# A nanobody against a DUF4279 protein

The starting design is a 113-residue nanobody whose three binding loops, CDR1 to CDR3, lie across the strands of a DUF4279 domain-containing protein from Nitratireductor pacificus. All structures and binding outcomes here are computed predictions, not measurements.

Target: MHSWVAMLDGESTFLNADLVLCSDEDIAGFSGGLVEQGFLLLFNGPWEGGPGAYRSVLELDHPADDAHFVPVIENMLAVLEALSGDRRRLWDGLVARELDLGFEAGGATPDRSWRLPQALVARIAAAGLDLTVTIYTRSSDAP

Starting binder: DVQLVESGGGLVQPGGSLRLSCAASESLLSFPVVAWYRQGPGEQRELVAVIFRNGETNYADSVKGRFTISRDNAKNMVYLLMSNLRPEDTAVYYCNRSITAPWGQGTQVTVSS

Structure prediction before any mutation:
């Protein structure tokens, strides 16, 4: 019988906070403005399957560890809260706005918790963001 | 600092196939997006295919039905399987985690007509 400990070794960990934006129009110019504010642009282009006809995916670069979980979200929100004029109107008119929090599953123990303080949750909602939590497994046996 | 390294290019006849590889220097799960781009002589770099960490994909119209992108998180590899190759697919192919990250050297694909 194989030991699964080596395949599930380590604690669960926070990976990324990704901003996923969906629009009926190409928003490369808007996303370029976010790049000027320190975002990485991971993808921008037409997207089939909706919502909208276009998708843009961005994140703020950070080490993959728990110390950056709250700070990266706070930094992202600060940029989004500073949007004004036409950029704010574009943001408000997006078909979808999502904050996707990505985690890598660890072994069976220890259990891990990530807390979003109440004030941070309120800011996420005020920015008009859906919140998604995605947990990725480390299993090599997935068919 | 280059995080993804391309390989697998070469000379192939029209109608042939070729598989490109993209090796990550760290866990591929850290990359929500990996995409293949190409740049022909005197042309701008263009998106060819993209794969998300959750398995979603998208393709440029010019390659739909002929190219397949895949990722193997256990091996930290992303692949581009190119089938029914045409002379206009001749280009340097690059894989990258973002439009704004440093580009690697790429891998040359030449389709000889």

Numbering is sequential along each chain, not an antibody scheme. In the binder, CDR1 lies by target N16 and Y136, CDR2 covers target F43 and W47, and CDR3 pairs with the backbone of target L41. Each round alters the parent, meaning the best design so far.

## CDR3 and CDR1

Problem 1. Binder R97 forms a salt bridge with target E59. Is binding preserved in the R97->E variant?

Solution. No, predicted binding is reduced, and the parent stays. E97 only grazes target L42, and binder T100 loses its packing on target V35. An acid probably suits the neighbourhood of another acid poorly.

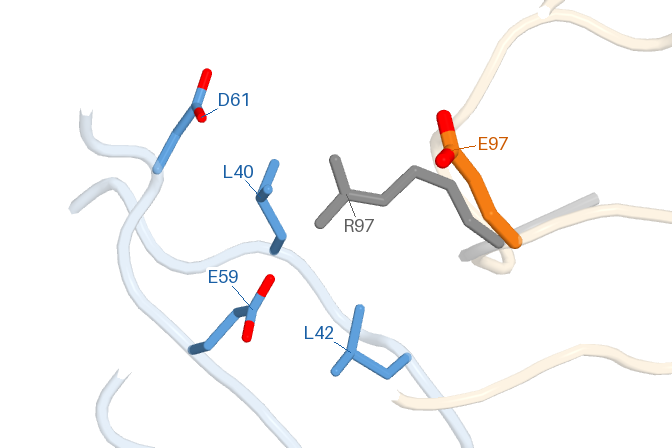
R97->E near target L42 and E59, with the old side chain gray, the new one orange and target residues blue. The close-ups each come from a single predicted structure, whose polar contacts are dashed; the text goes by what most predictions agree on, which may be fewer bonds.

Problem 2. Binder L29 rests against target E104 and Y136, while binder I99 meets target L41 through packing and a backbone hydrogen bond. Is L29->S/I99->D stronger, weaker or unchanged?

Solution. Much weaker, by prediction, and it is dropped. No reliable bound arrangement emerges. Lost hydrophobic packing is a plausible cause, but neither replacement can be blamed alone.

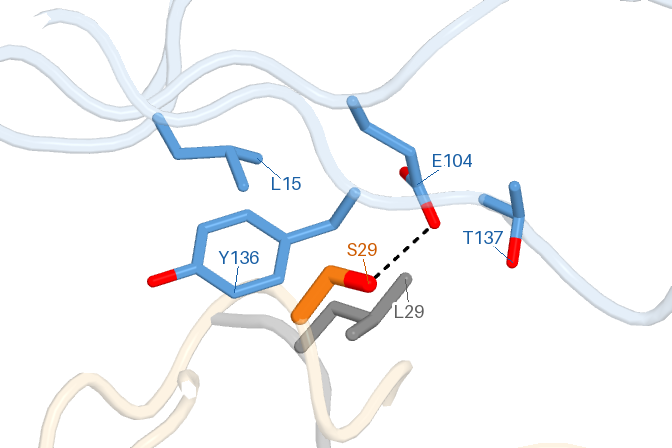
L29->S beside target L15, E104 and Y136.

Problem 3. Those same contacts are at stake in L29->S/I99->E. True or false: this pair weakens binding?

Solution. True, predicted binding falls sharply, so the parent remains. Again the binder cannot be placed with confidence. Lengthening the acid evidently does not rescue a design carrying S29.

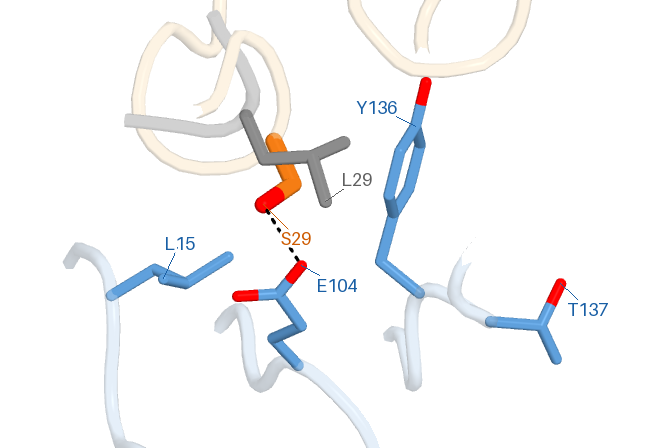
L29->S among target L15, E104, Y136 and T137.

## CDR2 and CDR3 across the strands

Problem 4. Binder F52 nestles among target F43, W47, R55 and V57, and binder S98 touches target L42. Following F52->S/S98->I, how does the binder compare with the parent?

Solution. It is predicted to bind far worse and is discarded. Its placement is uncertain. Serine probably cannot fill the aromatic ring's space, although this round does not separate the replacements.

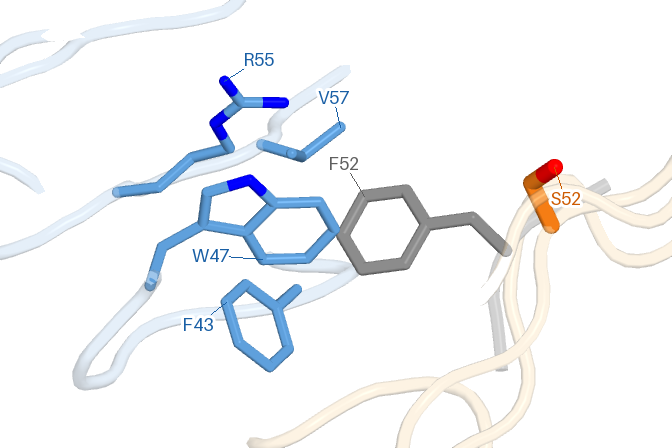
F52->S with target F43, W47, R55 and V57.

Problem 5. Binder R53 forms a salt bridge with target D18, hydrogen-bonds to target N16 and Y136, and leans on that tyrosine. What does R53->F do to binding?

Solution. Computed binding is greatly reduced, and R53 stays. No dependable complex appears. Phenylalanine offers neither charge nor hydrogen bonds, which likely explains the loss.

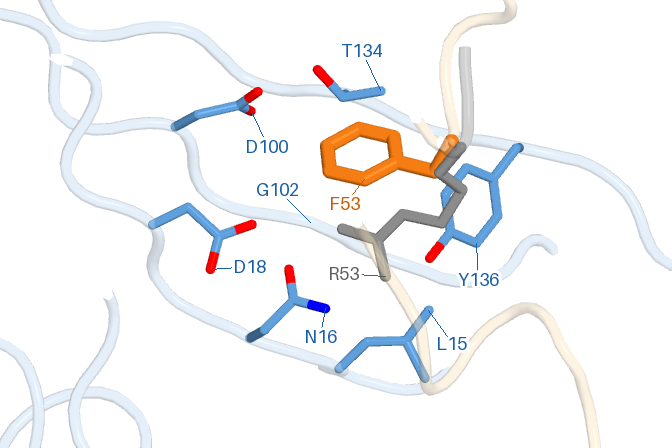
R53->F near target N16, D18 and Y136.

Problem 6. R53->I/T100->S changes that same arginine along with binder T100, which rests on target V35. Good idea or bad idea for binding?

Solution. Bad idea: predicted binding drops steeply, and the pair is set aside. There is no trustworthy pose to inspect, but isoleucine also lacks arginine's polar chemistry. The share of T100->S is unknown.

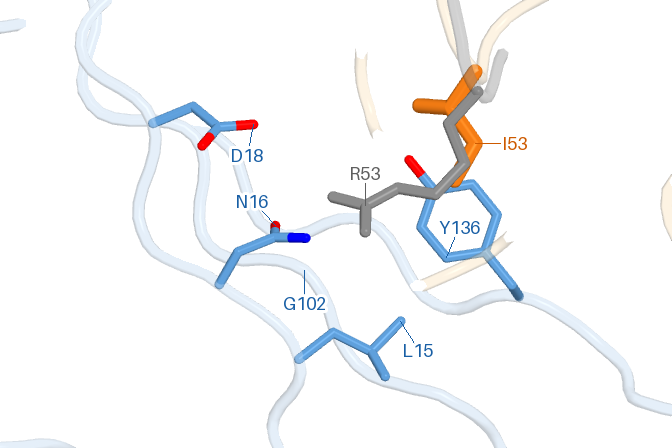
R53->I beside target N16, D18 and Y136.

Problem 7. Binder S98, in CDR3, lies against target L42. Does binding survive S98->T?

Solution. It survives and improves in the prediction, so T98 joins the parent. Threonine brushes target L40, L41 and L42. Its extra methyl may suit this hydrophobic strand, though such faint contacts hardly explain the gain.

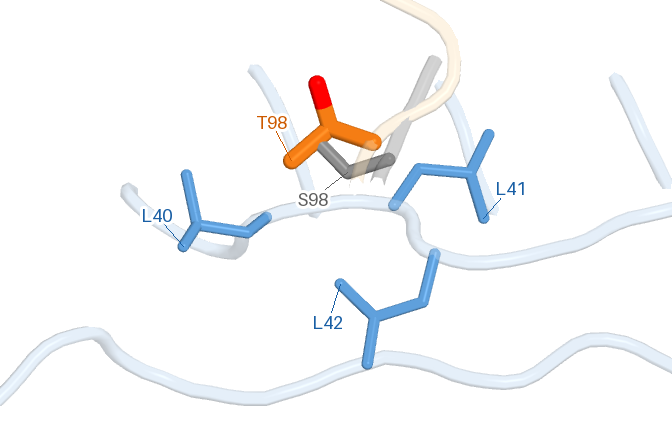
S98->T alongside target L40, L41 and L42.

## Around target N16, W47 and L42

Problem 8. Binder S30 now only grazes target N16, while binder R53 bonds to target N16, D18 and Y136. Which bin fits S30->T/R53->N: stronger, weaker or no change?

Solution. Far weaker, as modelled, and neither is kept. T30 still grazes target N16, but N53 retains only packing on target Y136. Binder P32 and F52 also lose their packing on target N16 and R55, respectively. Asparagine, though polar, is neutral and probably too short.

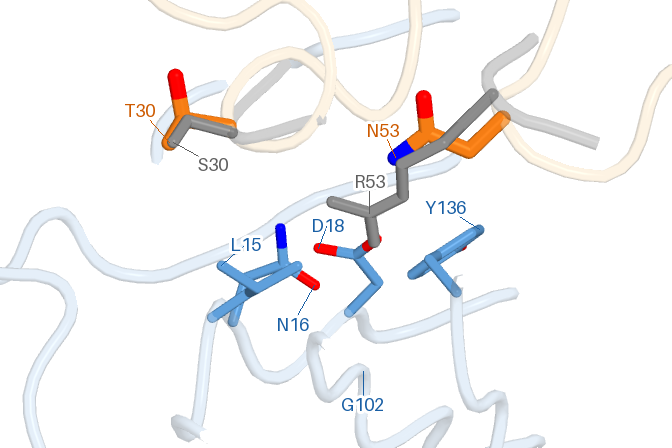
S30->T/R53->N near target N16, D18 and Y136.

Problem 9. Binder T57, in CDR2, skims target W47. True or false: T57->S weakens binding?

Solution. False; predicted binding barely shifts, and the parent keeps T57. Serine skims the same ring, suggesting that the methyl contributes little.

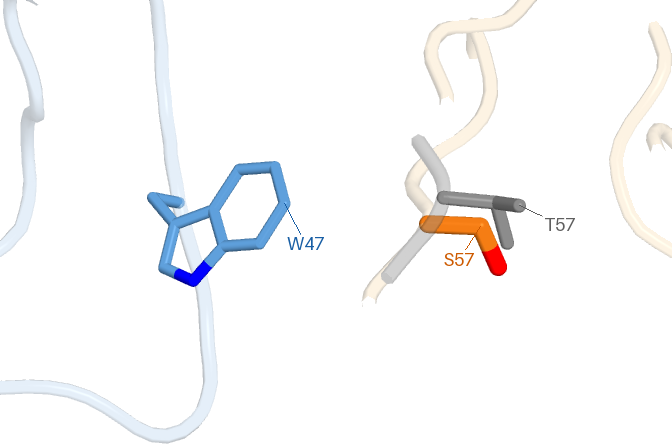
T57->S beside target W47.

Problem 10. Binder T98 lightly contacts target L40, L41 and L42. After T98->I, how does binding compare with the parent's?

Solution. It is predicted to be comparable, so T98 stays. Isoleucine settles against target L40 and L42, but binder I99 loses the packing it has on target N44 in the parent. These effects may cancel. The tolerance of I98 also points to F52->S as the likelier culprit in round 4.

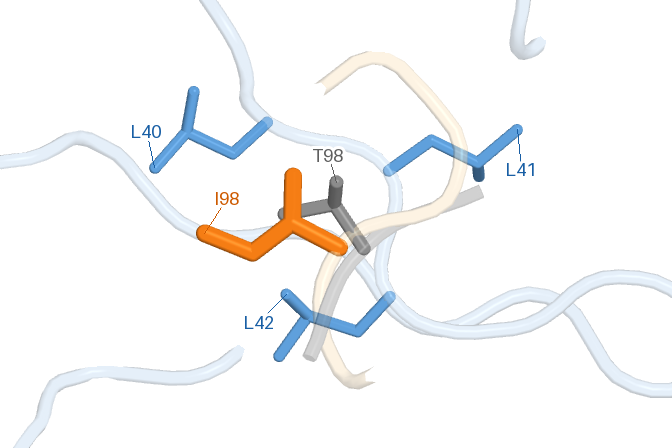
T98->I with target L40, L41 and L42.

Problem 11. Binder R53 still engages target N16, D18 and Y136. How would you summarise the consequence of R53->Y?

Solution. Sharply reduced predicted binding, leaving the parent unchanged. No convincing placement is found. A hydroxyl on a ring apparently cannot stand in for arginine's charged tip.

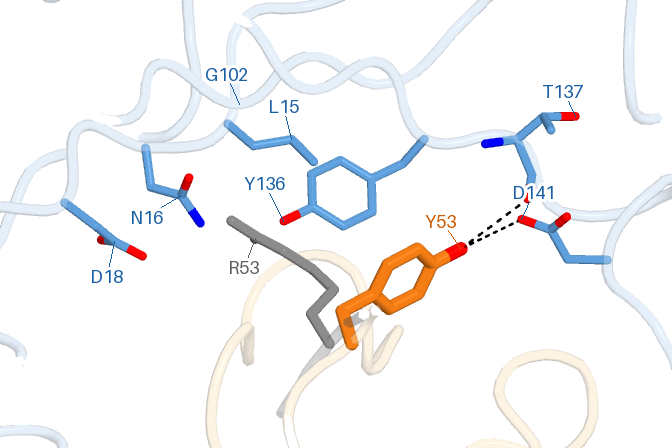
R53->Y among target L15, N16, D18 and Y136.

## CDR1 and its neighbouring loops

Problem 12. Binder S27 has no steady target contact. Binder I99 pairs with the backbone of target L41 and packs against target L41, F43 and N44. Is S27->K/I99->Q a good or bad idea?

Solution. Good idea: predicted affinity rises, and both enter the parent. K27 forms a salt bridge with target E104, despite the like charge of target R138 nearby. Q99 keeps the backbone pairing and the contact with target F43, adding a hydrogen bond to the backbone of target N44. Binder L29 also gains packing on target L15. Either replacement, or both, could be responsible.

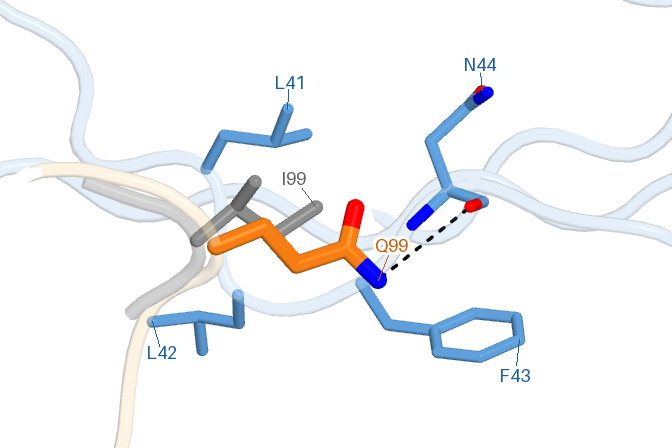
I99->Q alongside target L41, F43 and N44.

Problem 13. In CDR2, binder N54 just reaches target Y136, and binder T57 just reaches target W47. Is binding preserved with N54->V/T57->D?

Solution. No, it is predicted to fall, and the pair is dropped. V54 packs against target Y136, while D57 remains in slight contact with target W47. These contacts do not explain the loss.

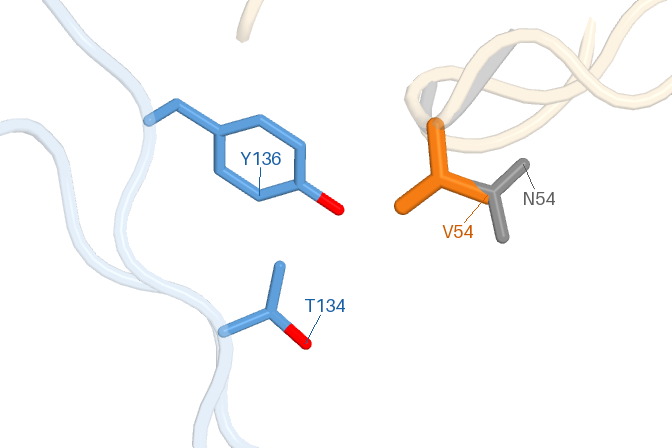
N54->V near target T134 and Y136.

Problem 14. Binder K27 pairs with target E104, and binder R53 with target D18, N16 and Y136. Does K27->I/R53->F belong under stronger, weaker or unchanged?

Solution. Much weaker in the prediction, so the parent stands. No reliable pose results. Both salt bridges become impossible, though round 5 suggests R53->F alone could account for the fall.

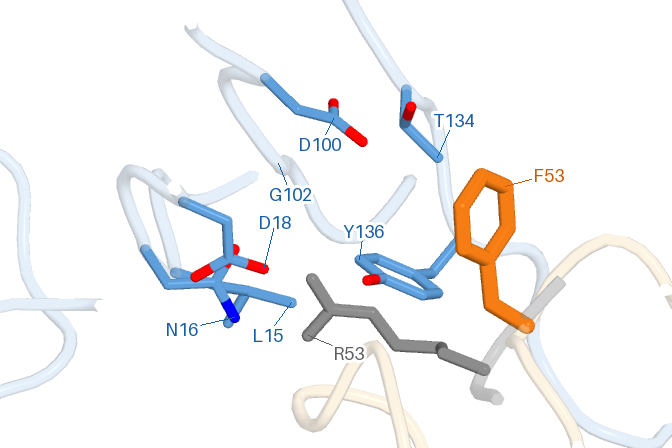
R53->F with target L15, N16, D18 and Y136.

Problem 15. Binder P32, in CDR1, sits against target N16, D18 and L42. True or false: P32->K makes a weaker binder?

Solution. False, it is predicted to be stronger and becomes the parent. K32 lies along target D18 and V57 and forms a salt bridge with target D100. Its long, positive side chain likely complements an acidic patch that proline only covers in part.

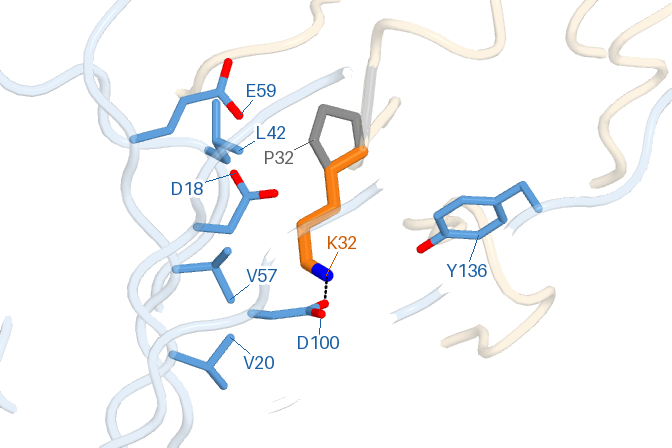
P32->K among target D18, V57 and D100.

## The aromatic patch at target F43 and W47

Problem 16. Binder V50 touches target F43, while binder N58 hydrogen-bonds to the backbone of target P46 and rests on target W47. Following V50->L/N58->D, how does the binder compare with the parent?

Solution. It is expected to bind worse and is not kept. L50 reaches both target rings, and D58 still rests on target W47, but the hydrogen bond disappears. Aspartate's lack of an amide donor may outweigh the added packing, though neither replacement is tested alone.

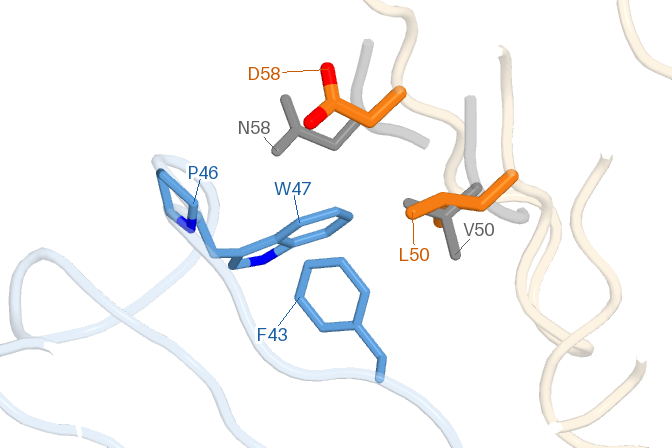
V50->L/N58->D beside target F43, P46 and W47.

## The whole interface

The best design carries S27->K/P32->K/S98->T/I99->Q. It is predicted to bind far better than the start, with a confidently modelled interface.

Final binder: DVQLVESGGGLVQPGGSLRLSCAASEKLLSFKVVAWYRQGPGEQRELVAVIFRNGETNYADSVKGRFTISRDNAKNMVYLLMSNLRPEDTAVYYCNRTQTAPWGQGTQVTVSS

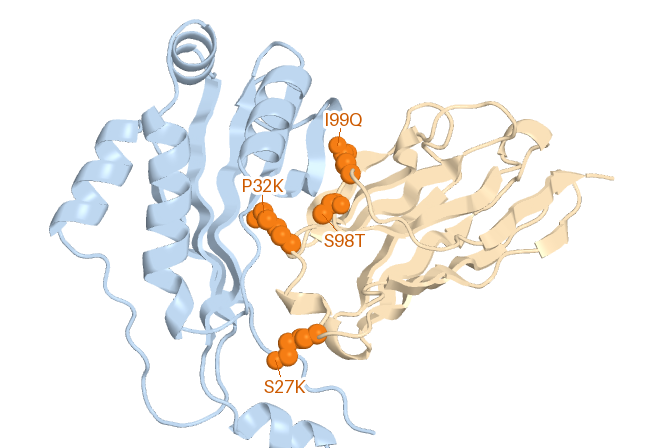
The final complex, with the target pale blue, the binder pale orange and side chains that differ from the start as orange spheres.

The predictions favor positive side chains facing this target's acids. Binder R53 is the clearest case, since every variant replacing it fares far worse. Binder R97 meets target E59, and lysines at binder positions 32 and 27 reach target D100 and E104, although K27's benefit is seen only together with Q99.

They also favor keeping the binder's aromatic F52, hydrophobic L29 and hydrogen-bonding N58, on the evidence of paired replacements. Along the target strand from L40 to N44, binder position 98 suits threonine or isoleucine, and position 99 accommodates a neutral glutamine that preserves backbone pairing. The changes to avoid are replacing R53, shrinking L29 or F52 to serine, and introducing acids at binder positions 57, 58, 97 or 99, where every variant carrying one has weaker predicted binding.